# Designing a minibinder for ATP synthase factor B

The target is mitochondrial ATP synthase regulatory component factor B.

Target sequence: MYRGFDHLDGLTCVEEIKLNKCIYIEDACLERLSSIENLHESLYMMEVVSCGNVTDRGVIALHKLRNLEYLFLSDLPGIKDKQTTVDRLKTALPRLDIALDLD

Starting binder: NEEEEEEEEDGDLGVRYRYDSEEGRLRISLGNSTIEFKFKGPELAFLVFLRMREEEEEEEEEEEEEEEEEEEEEERIRRRMLRILERLLDILDQ

Structure prediction before any mutation:
């Protein structure tokens, strides 16, 4: 059938997403966000700060955002192995600039 | 300076939408929790903003009933922001 957004995609409109103190966000939300094809085209920067229920799993899911160039992660106590998380993201997105402030 | 009583009208209960058509930003705040999306074009940001207001599912939070049970308000506030984010994602995922 006809798919209007295949041709329009007002969704290539989102360039930045910043989440601050969103404690109700869990990995599933980041996984959902990362699966939205329209964001794959335009999203180049993301910040996730003080979201206490996000873990390595949710952050790693962000690798699907192919055009992501900048990722700032801060105050995420759910991340247990930051080195592995960074390595996996950079393997999938070699140009990604990841800034971590995980103390 | 700006702390000469900033009032903080942000009152931890009111959801605030700040839409900037010149920069194409939609910022949604509730208490100190913030979700911000920057759109490539201001028209699309505006359309998303309108759709979120039209669906009014956030209007059903009639519990802003200033009755008394403020103590669990923090939980309501947090869930409300999650619903708002999920709505945004629904709109983007069409």
């Amino acid at each position: 059938m006809y798919r209007g957004f295949d041709h329009l995609d007002g969704l290539t409109c989102v360039e930045e997403i910043k989440l601050n103190k969103c404690i109700y966000i869990e990995d599933a939300c980041l996984e959902r966000l990362s699966s939205i094809e329209n964001l794959h085209e335009s999203l180049y920067m993301m910040e996730v700060v003080s979201c206490g229920n996000v873990t390595d799993r949710g952050v790693i899911a962000l690798h699907k955002l192919r055009n992501l160039e900048y990722l700032f992660l801060s105050d995420l106590p759910g991340i247990k192995d930051k080195q592995t998380t960074v390595d996996r993201l950079k393997t999938a997105l070699p140009r990604l600039d990841i800034a971590l402030d995980l103390d | 300076n700006e702390e000469e009583e900033e009032e903080e009208e942000d009152g931890d209960l009111g959801v605030r939408y700040r839409y900037d058509s010149e920069e194409g930003r939609l910022r949604i705040s509730l208490g100190n929790s913030t979700i911000e999306f920057k759109f490539k074009g201001p028209e699309l940001a505006f359309l998303v903003f309108l759709r979120m207001r039209e669906e009014e599912e956030e209007e059903e939070e009639e519990e802003e009933e200033e009755e008394e049970e403020e103590e669990e308000e923090e939980e309501r506030i947090r869930r409300r922001m999650l619903r708002i984010l999920e709505r945004l994602l629904d709109i983007l995922d069409q």

All structures and binding effects described here are computed rather than measured.

## The third strand and first helix

Round 1 makes Glu36→Leu/Leu44→Asn in the binder. Glu36, on the third strand, pairs its backbone with target Lys18, while Leu44, on the first helix, touches target Gly10 and Cys13. No effect on affinity is expected, so the starting design remains the running best. Leu36 keeps the pairing, which needs no particular side chain, and Asn44 hydrogen-bonds to the backbone of target Leu11.

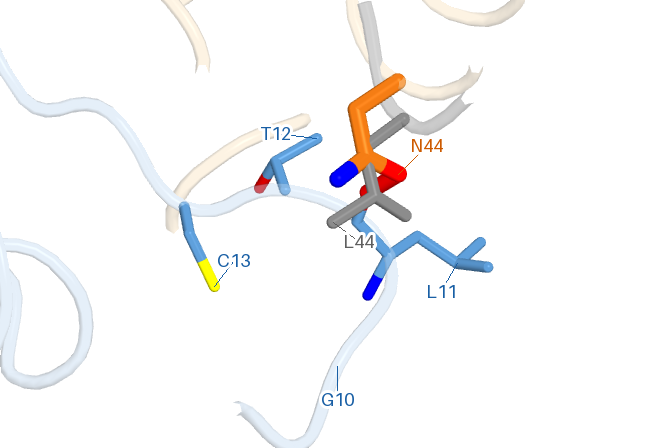
Leu44→Asn near target Gly10, Leu11 and Cys13, with the old side chain gray, the new one orange and target residues blue. Each close-up shows one of several predicted models, with close polar atoms joined by dashes; only those that persist from model to model count as bonds in the text.

Round 2 tries Arg25→Tyr/Leu44→Tyr. Arg25, on the binder's second strand, forms a salt bridge with target Glu16 but sits near the like-charged Lys18. With this pair, predicted affinity stays where it was. Tyr44 touches target Gly10 and Tyr25 makes no lasting contact. Binder Lys38 also loses its salt bridge to target Glu15, so neither bridge seems essential.

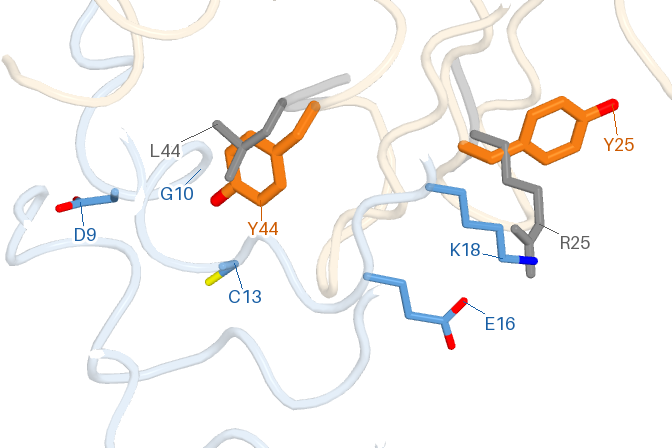
Leu44→Tyr/Arg25→Tyr with target Gly10, Cys13, Glu16 and Lys18.

Round 3 tests Ser33→Phe/Lys38→Phe. Ser33 hydrogen-bonds to the backbone of target Lys21, and Lys38 pairs with target Glu15 and Glu16, adding that salt bridge. One would expect this variant to bind far more weakly than the running best. Phe33 trades its hydrogen bond for contact with target Lys21, Ile23 and Tyr24. Phe38 keeps the pairing but lies against target Glu16 and Lys18, a charged surface that may suit a ring poorly.

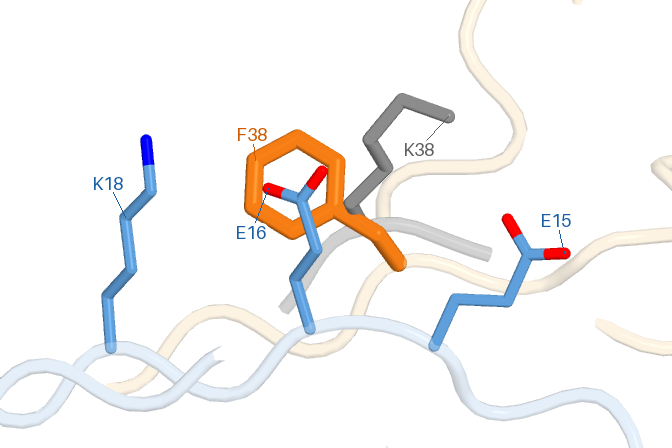
Lys38→Phe beside target Glu15, Glu16 and Lys18.

Round 4 combines Glu36→Tyr/Phe39→Ile/Leu44→Ser/Asp90→Glu. Besides revisiting positions 36 and 44, it changes Phe39, which covers target Cys13 and Val14, and Asp90, which bridges to target Arg32. The binder ends up with weaker predicted binding. Tyr36 and Glu90 preserve their contacts, and Ser44 hydrogen-bonds to target Gly10. Ile39 touches only Val14, so thinner packing could contribute, though no substitution is isolated.

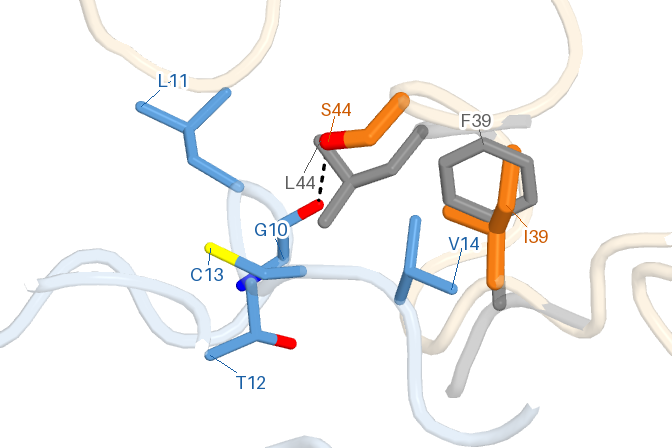
Leu44→Ser/Phe39→Ile along target Gly10 through Val14.

## The second helix and the strand alongside

Round 5 introduces Glu74→Asp/Leu85→Phe on the binder's second helix. Glu74 has no stable contact, while Leu85 rests against target Ile25 and Cys29. The modelled interaction benefits, and this becomes the running best. Phe85 meets the same partners and may fill their hydrophobic patch more fully. Asp74 makes no lasting contact here, but its contribution cannot be excluded.

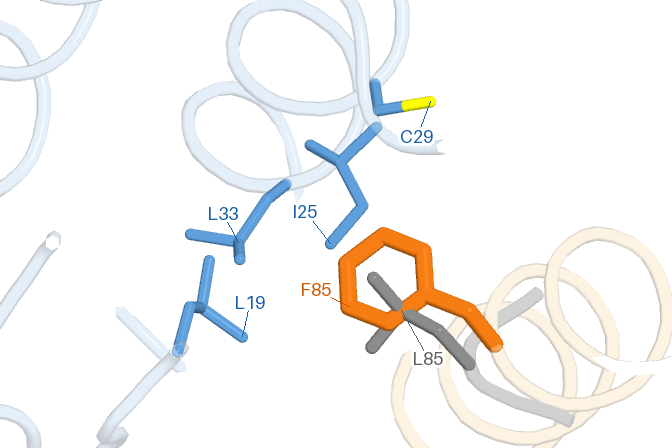
Leu85→Phe among target Leu19, Ile25, Cys29 and Leu33.

Round 6 applies Phe39→Tyr/Phe85→Pro/Leu92→Met/Asp93→Gly. Phe39 and Leu92 touch target Val14, Phe85 covers Ile25 and Cys29, and Asp93 meets Arg32 and Ile36. The predicted effect on affinity is severely detrimental. The binder shifts, and although Tyr39 touches target Cys13 and Val14, the other new residues lose their hold. Proline and glycine both tend to destabilize helices, a plausible cause.

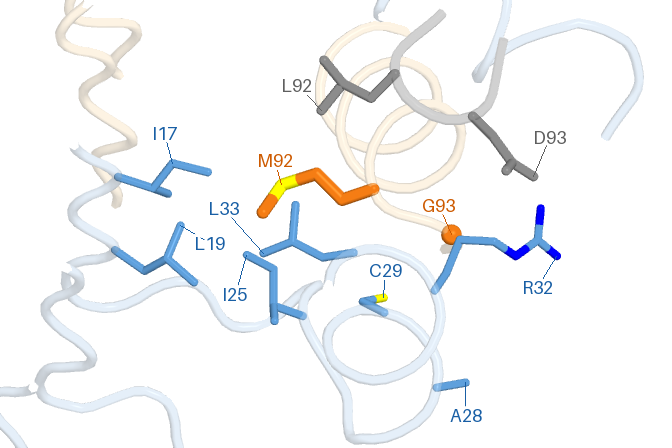
Leu92→Met/Asp93→Gly, with the old binder overlaid on the new pose, and target Ile25, Cys29, Arg32 and Leu33.

Round 7 makes Thr34→Ser/Arg78→Ile. Thr34 pairs with target Asn20, and Arg78 leans on target Ile23. With these substitutions, computed affinity holds steady, and the running best stands. Ser34 retains the backbone pairing, suggesting that threonine's methyl group is dispensable, while Ile78 touches target Ile23 and Tyr24.

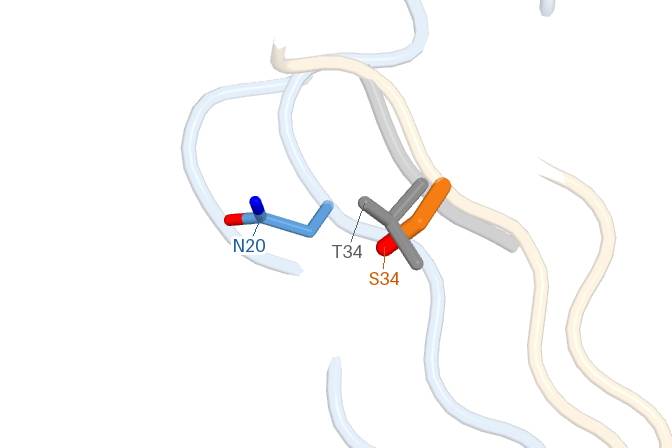
Thr34→Ser opposite target Asn20.

Round 8 tries Asn32→Glu/Met81→Tyr, where Asn32 touches target Lys21 and Met81 touches target Tyr24. One would expect this variant to bind about as tightly as the running best. Glu32 forms a salt bridge with Lys21, and Tyr81 spreads across target Cys22, Tyr24 and Ile25. The contacts don't explain why these additions bring no gain.

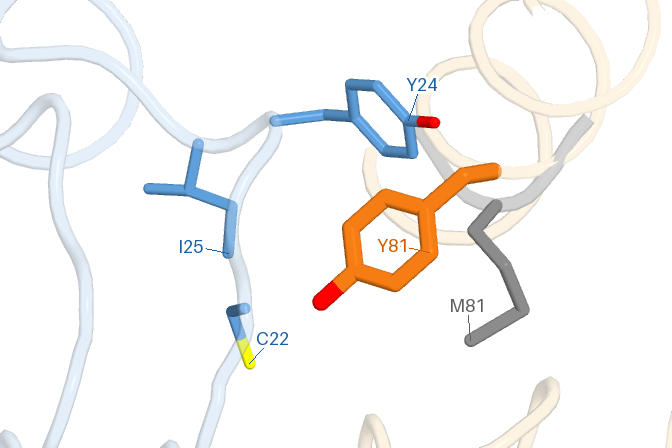
Met81→Tyr beside target Cys22, Tyr24 and Ile25.

Round 9 tests Leu44→Glu/Phe85→Met. Leu44 now only grazes target Cys13, while Phe85 covers Ile25 and Cys29. The binder is predicted to end up binding about as well as before. Glu44 touches target Leu11 and Thr12, and Met85 keeps phenylalanine's partners, so that patch apparently needs no aromatic ring.

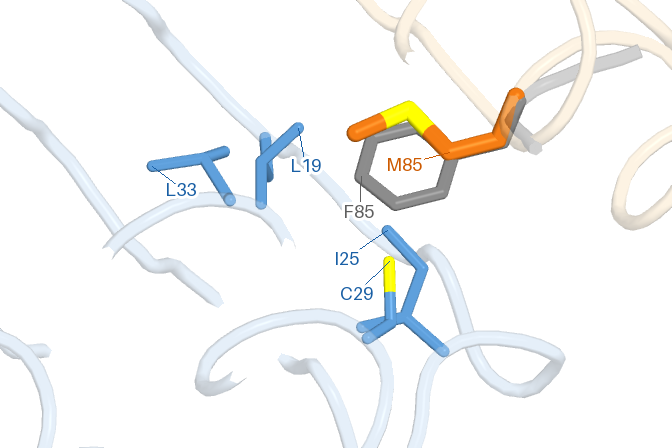
Phe85→Met among target Leu19, Ile25, Cys29 and Leu33.

Round 10 combines Glu36→Trp/Lys38→Tyr/Val48→Ala/Phe85→Leu. Glu36 and Lys38 pair with the target's strand, Val48 has no regular partner, and Phe85 sits on its hydrophobic patch. The modelled interaction suffers badly. Backbone pairing survives, and Leu85 still meets target Ile25 and Cys29. As in round 3, however, a ring at position 38 lies against target Glu16 and Lys18, making it a suspect in both losses.

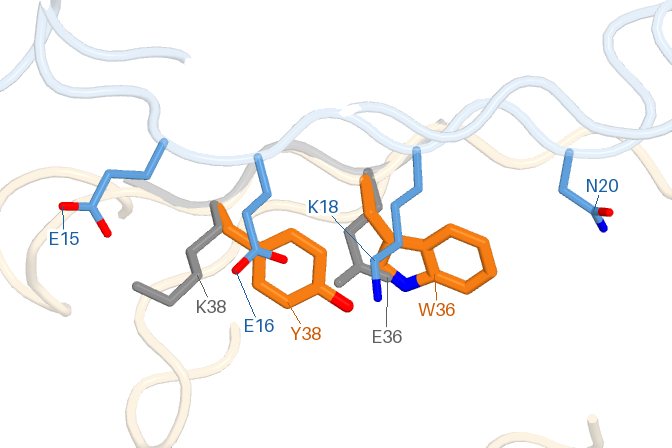
Lys38→Tyr/Glu36→Trp facing target Glu15, Glu16, Lys18 and Asn20.

Round 11 introduces Leu89→Phe/Ile91→Glu. Leu89 nestles against target Arg32, Leu33 and Ile36, while Ile91 makes no stable contact. The expected effect on affinity is detrimental. Phe89 additionally reaches target Cys29, and Glu91 brushes target Leu11. The ring may crowd its site, or the new charge may be poorly placed.

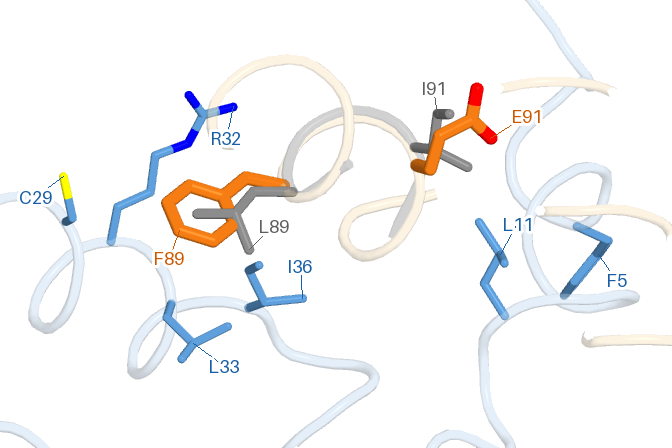
Leu89→Phe/Ile91→Glu with target Leu11, Cys29, Arg32, Leu33 and Ile36.

## The rim and the patch around target Tyr24

Round 12 makes Leu47→His/Ile91→Gln, replacing residues with no persistent target contact. With this pair, predicted affinity is essentially unchanged. Neither newcomer engages the target, which probably explains the tolerance.

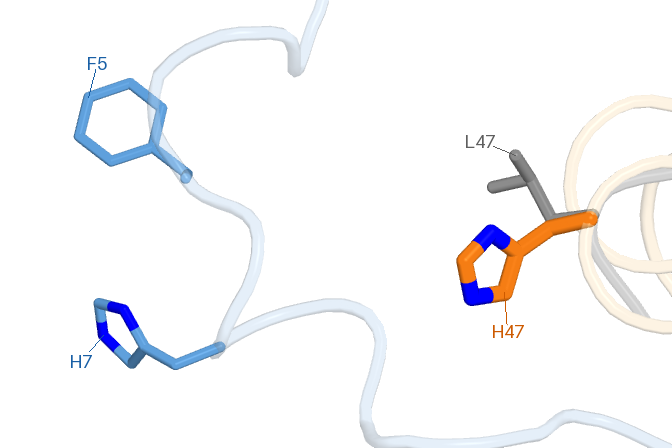
Leu47→His near target Phe5 and His7.

Round 13 applies Ser33→Glu/Lys40→His/Leu47→Thr/Asp90→Glu. Ser33 hydrogen-bonds to target Lys21 and Tyr24, Lys40 pairs with Cys13 and touches Glu15, Leu47 has no partner, and Asp90 bridges to Arg32. One would expect binding about as tight as the running best's. Glu33 merely touches Lys21, His40 adds a hydrogen bond to Glu15, and Glu90 keeps the bridge. Small gains and losses may cancel.

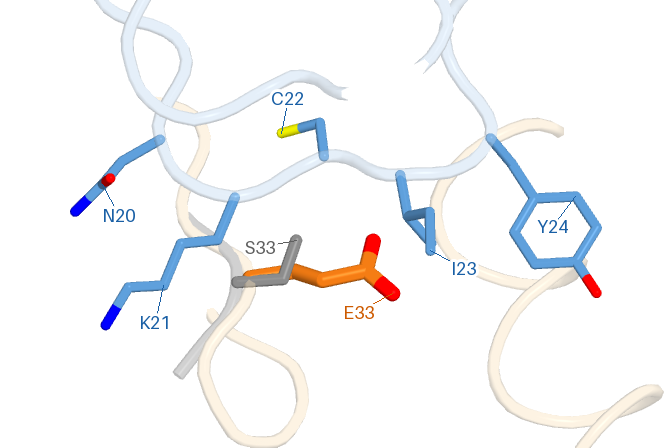
Ser33→Glu beside target Lys21, Cys22 and Tyr24.

Round 14 tries Leu47→Arg/Met81→Phe. Leu47 has no firm contact, and Met81 touches target Tyr24. The binder ends up with better predicted binding, and this variant becomes the running best. Arg47 skims target Phe5 and Asp6, while Phe81 covers target Cys22, Tyr24 and Ile25. Broader hydrophobic packing is a plausible reason, but tyrosine reached the same residues in round 8 without a gain. Its hydroxyl or the accompanying substitutions could account for the difference.

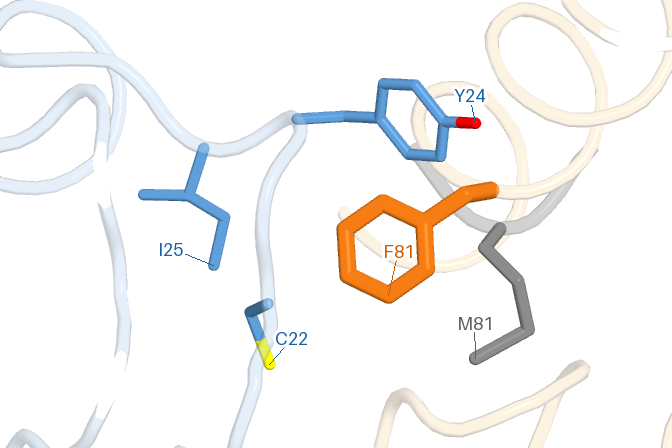
Met81→Phe against target Cys22, Tyr24 and Ile25.

## The ends of the strand and the helix near target Arg32

Round 15 tests Leu44→Phe/Arg78→Asp/Glu86→Asp/Leu92→Gln. Leu44 touches target Leu11 and Cys13, Arg78 leans on Tyr24, Glu86 grazes Arg32, and Leu92 rests against Val14. The computed interaction suffers heavily. Phe44 retains Cys13, Asp78 retains Tyr24, and Asp86 bridges to Arg32 as binder Asp93 loses its own bridge. Gln92 puts a polar amide against target Val14 and Leu39, which may be costly, as may an acid near target Glu26 at position 78.

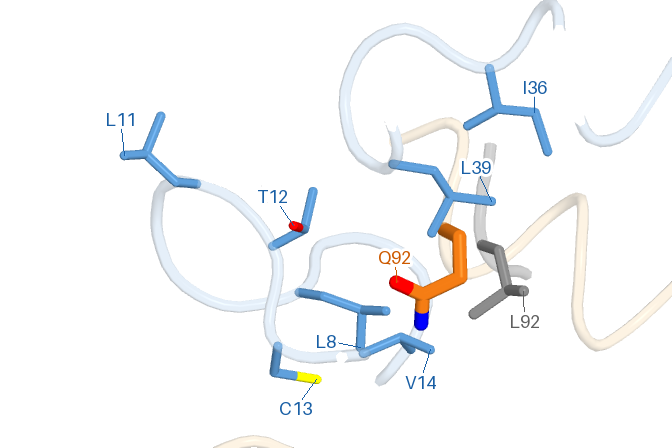
Leu92→Gln near target Val14, Ile36 and Leu39.

Round 16 combines Phe37→Leu/Lys40→Arg/Ile77→Leu/Glu86→Asp. Phe37 touches target Val14 and Ile17, Lys40 meets Cys13 and Glu15, Ile77 touches Tyr24, and Glu86 grazes Arg32. The predicted effect on affinity is beneficial, giving a new running best. Leu37 keeps only Val14, and Leu77 stays on Tyr24. Arg40 forms a salt bridge with Glu15, and Asp86 with Arg32. These charge pairs may help, though the Asp86 bridge also appeared in round 15's loss.

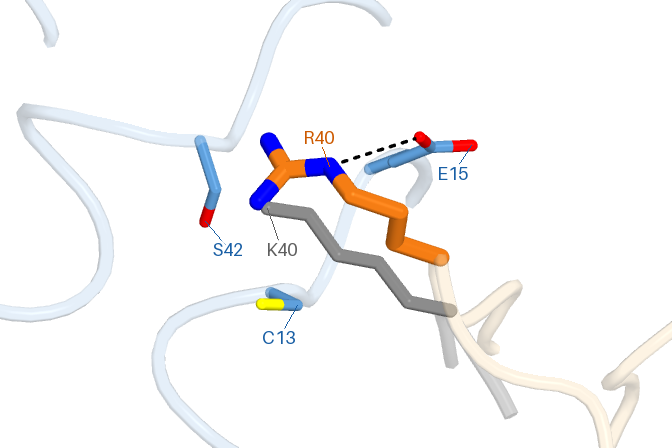
Lys40→Arg with target Cys13, Glu15 and Ser42.

Round 17 introduces Glu8→Pro/Ser33→Met/Asp90→Asn/Asp93→Ala. Glu8 has no target partner, Ser33 meets target Lys21 and Cys22, Asp90 bridges to Arg32, and Asp93 touches Ile36. With these substitutions, modelled affinity stays level. Met33 gives up a hydrogen bond but lies across Lys21, Cys22 and Tyr24, Asn90 hydrogen-bonds to Arg32, and Ala93 still touches Ile36. The exchanges seem roughly even.

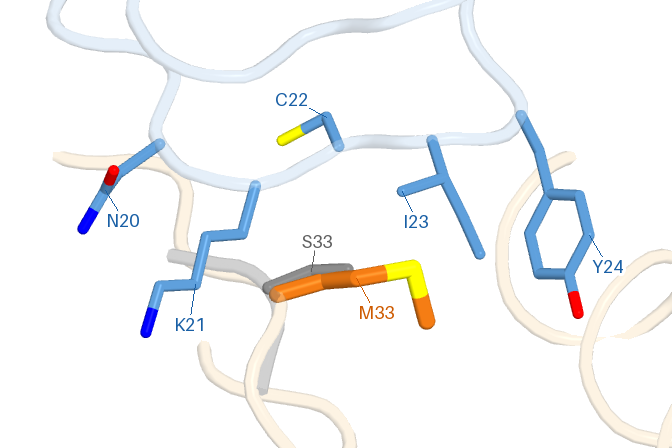
Ser33→Met beside target Lys21, Cys22 and Tyr24.

Round 18 makes just Asp90→Asn/Asp93→Ala, removing the acids that meet target Arg32 and Ile36. One would expect this variant to bind about as tightly as the running best. Asn90 again hydrogen-bonds to Arg32, and Ala93 keeps Ile36 while its backbone bonds to target Asn38. Binder Asp86 may already supply enough negative charge.

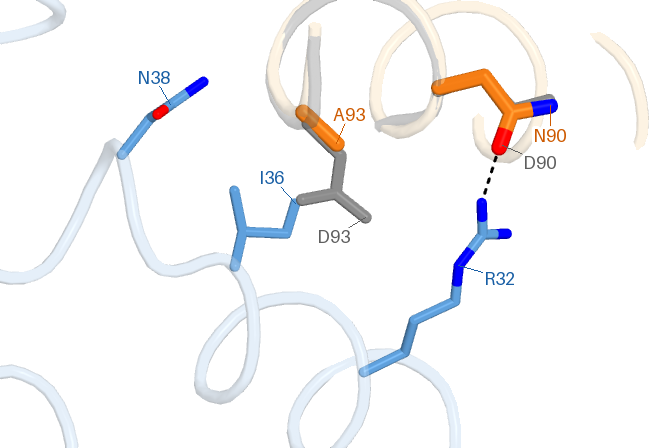
Asp93→Ala/Asp90→Asn near target Arg32, Ile36 and Asn38.

Round 19 tries Ser33→Met/Asp93→Ala, changing the residues beside target Lys21 and Ile36. The binder is expected to end up binding much as before, so the running best stays. Met33 again covers target Lys21, Cys22 and Tyr24, and Ala93 meets Ile36 and Asn38. Neither original side chain appears necessary.

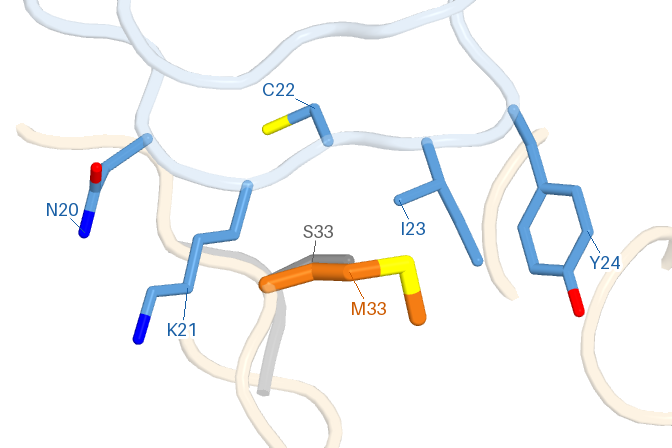
Ser33→Met alongside target Asn20 through Tyr24.

## The whole interface

The best design overall comes from round 16 and carries Glu74→Asp/Leu85→Phe, Leu47→Arg/Met81→Phe and Phe37→Leu/Lys40→Arg/Ile77→Leu/Glu86→Asp. It is predicted to bind far better than the start, with a confidently modelled interface.

Final binder: NEEEEEEEEDGDLGVRYRYDSEEGRLRISLGNSTIELKFRGPELAFRVFLRMREEEEEEEEEEEEEEEEEEEEDERLRRRFLRIFDRLLDILDQ

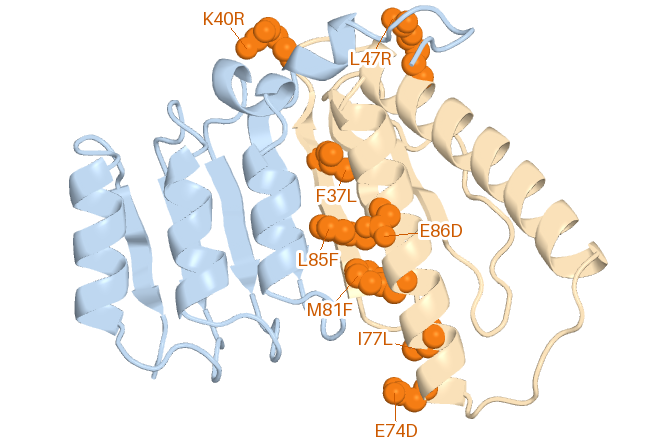
The final complex, with the target pale blue, the binder pale orange and side chains that differ from the start as orange spheres.

The predictions favor a binder that pairs a strand with the target and lays a hydrophobic helix face alongside. The backbones of binder positions 34, 36, 38 and 40 pair with the target between Cys13 and Asn20. Lys38 and Arg40 complement target Glu15, while hydrophobic residues at 35, 37 and 39 cover target Leu19 and Val14.

On the helix, the favored arrangement has Leu77, Arg78 and Phe81 around target Tyr24, phenylalanine or methionine at 85 over target Ile25 and Cys29, Leu89 against target Leu33 and Ile36, and Leu92 against target Val14. Asp86 pairs with target Arg32, while binder positions 33, 44, 90 and 93 allow some variety.

Because substitutions always came in groups, the warnings are inferences. The predictions argue against aromatic residues at binder position 38, proline or glycine in the contacting helix, and a polar residue at 92, and more tentatively against a smaller residue at 39 or a larger one at 89.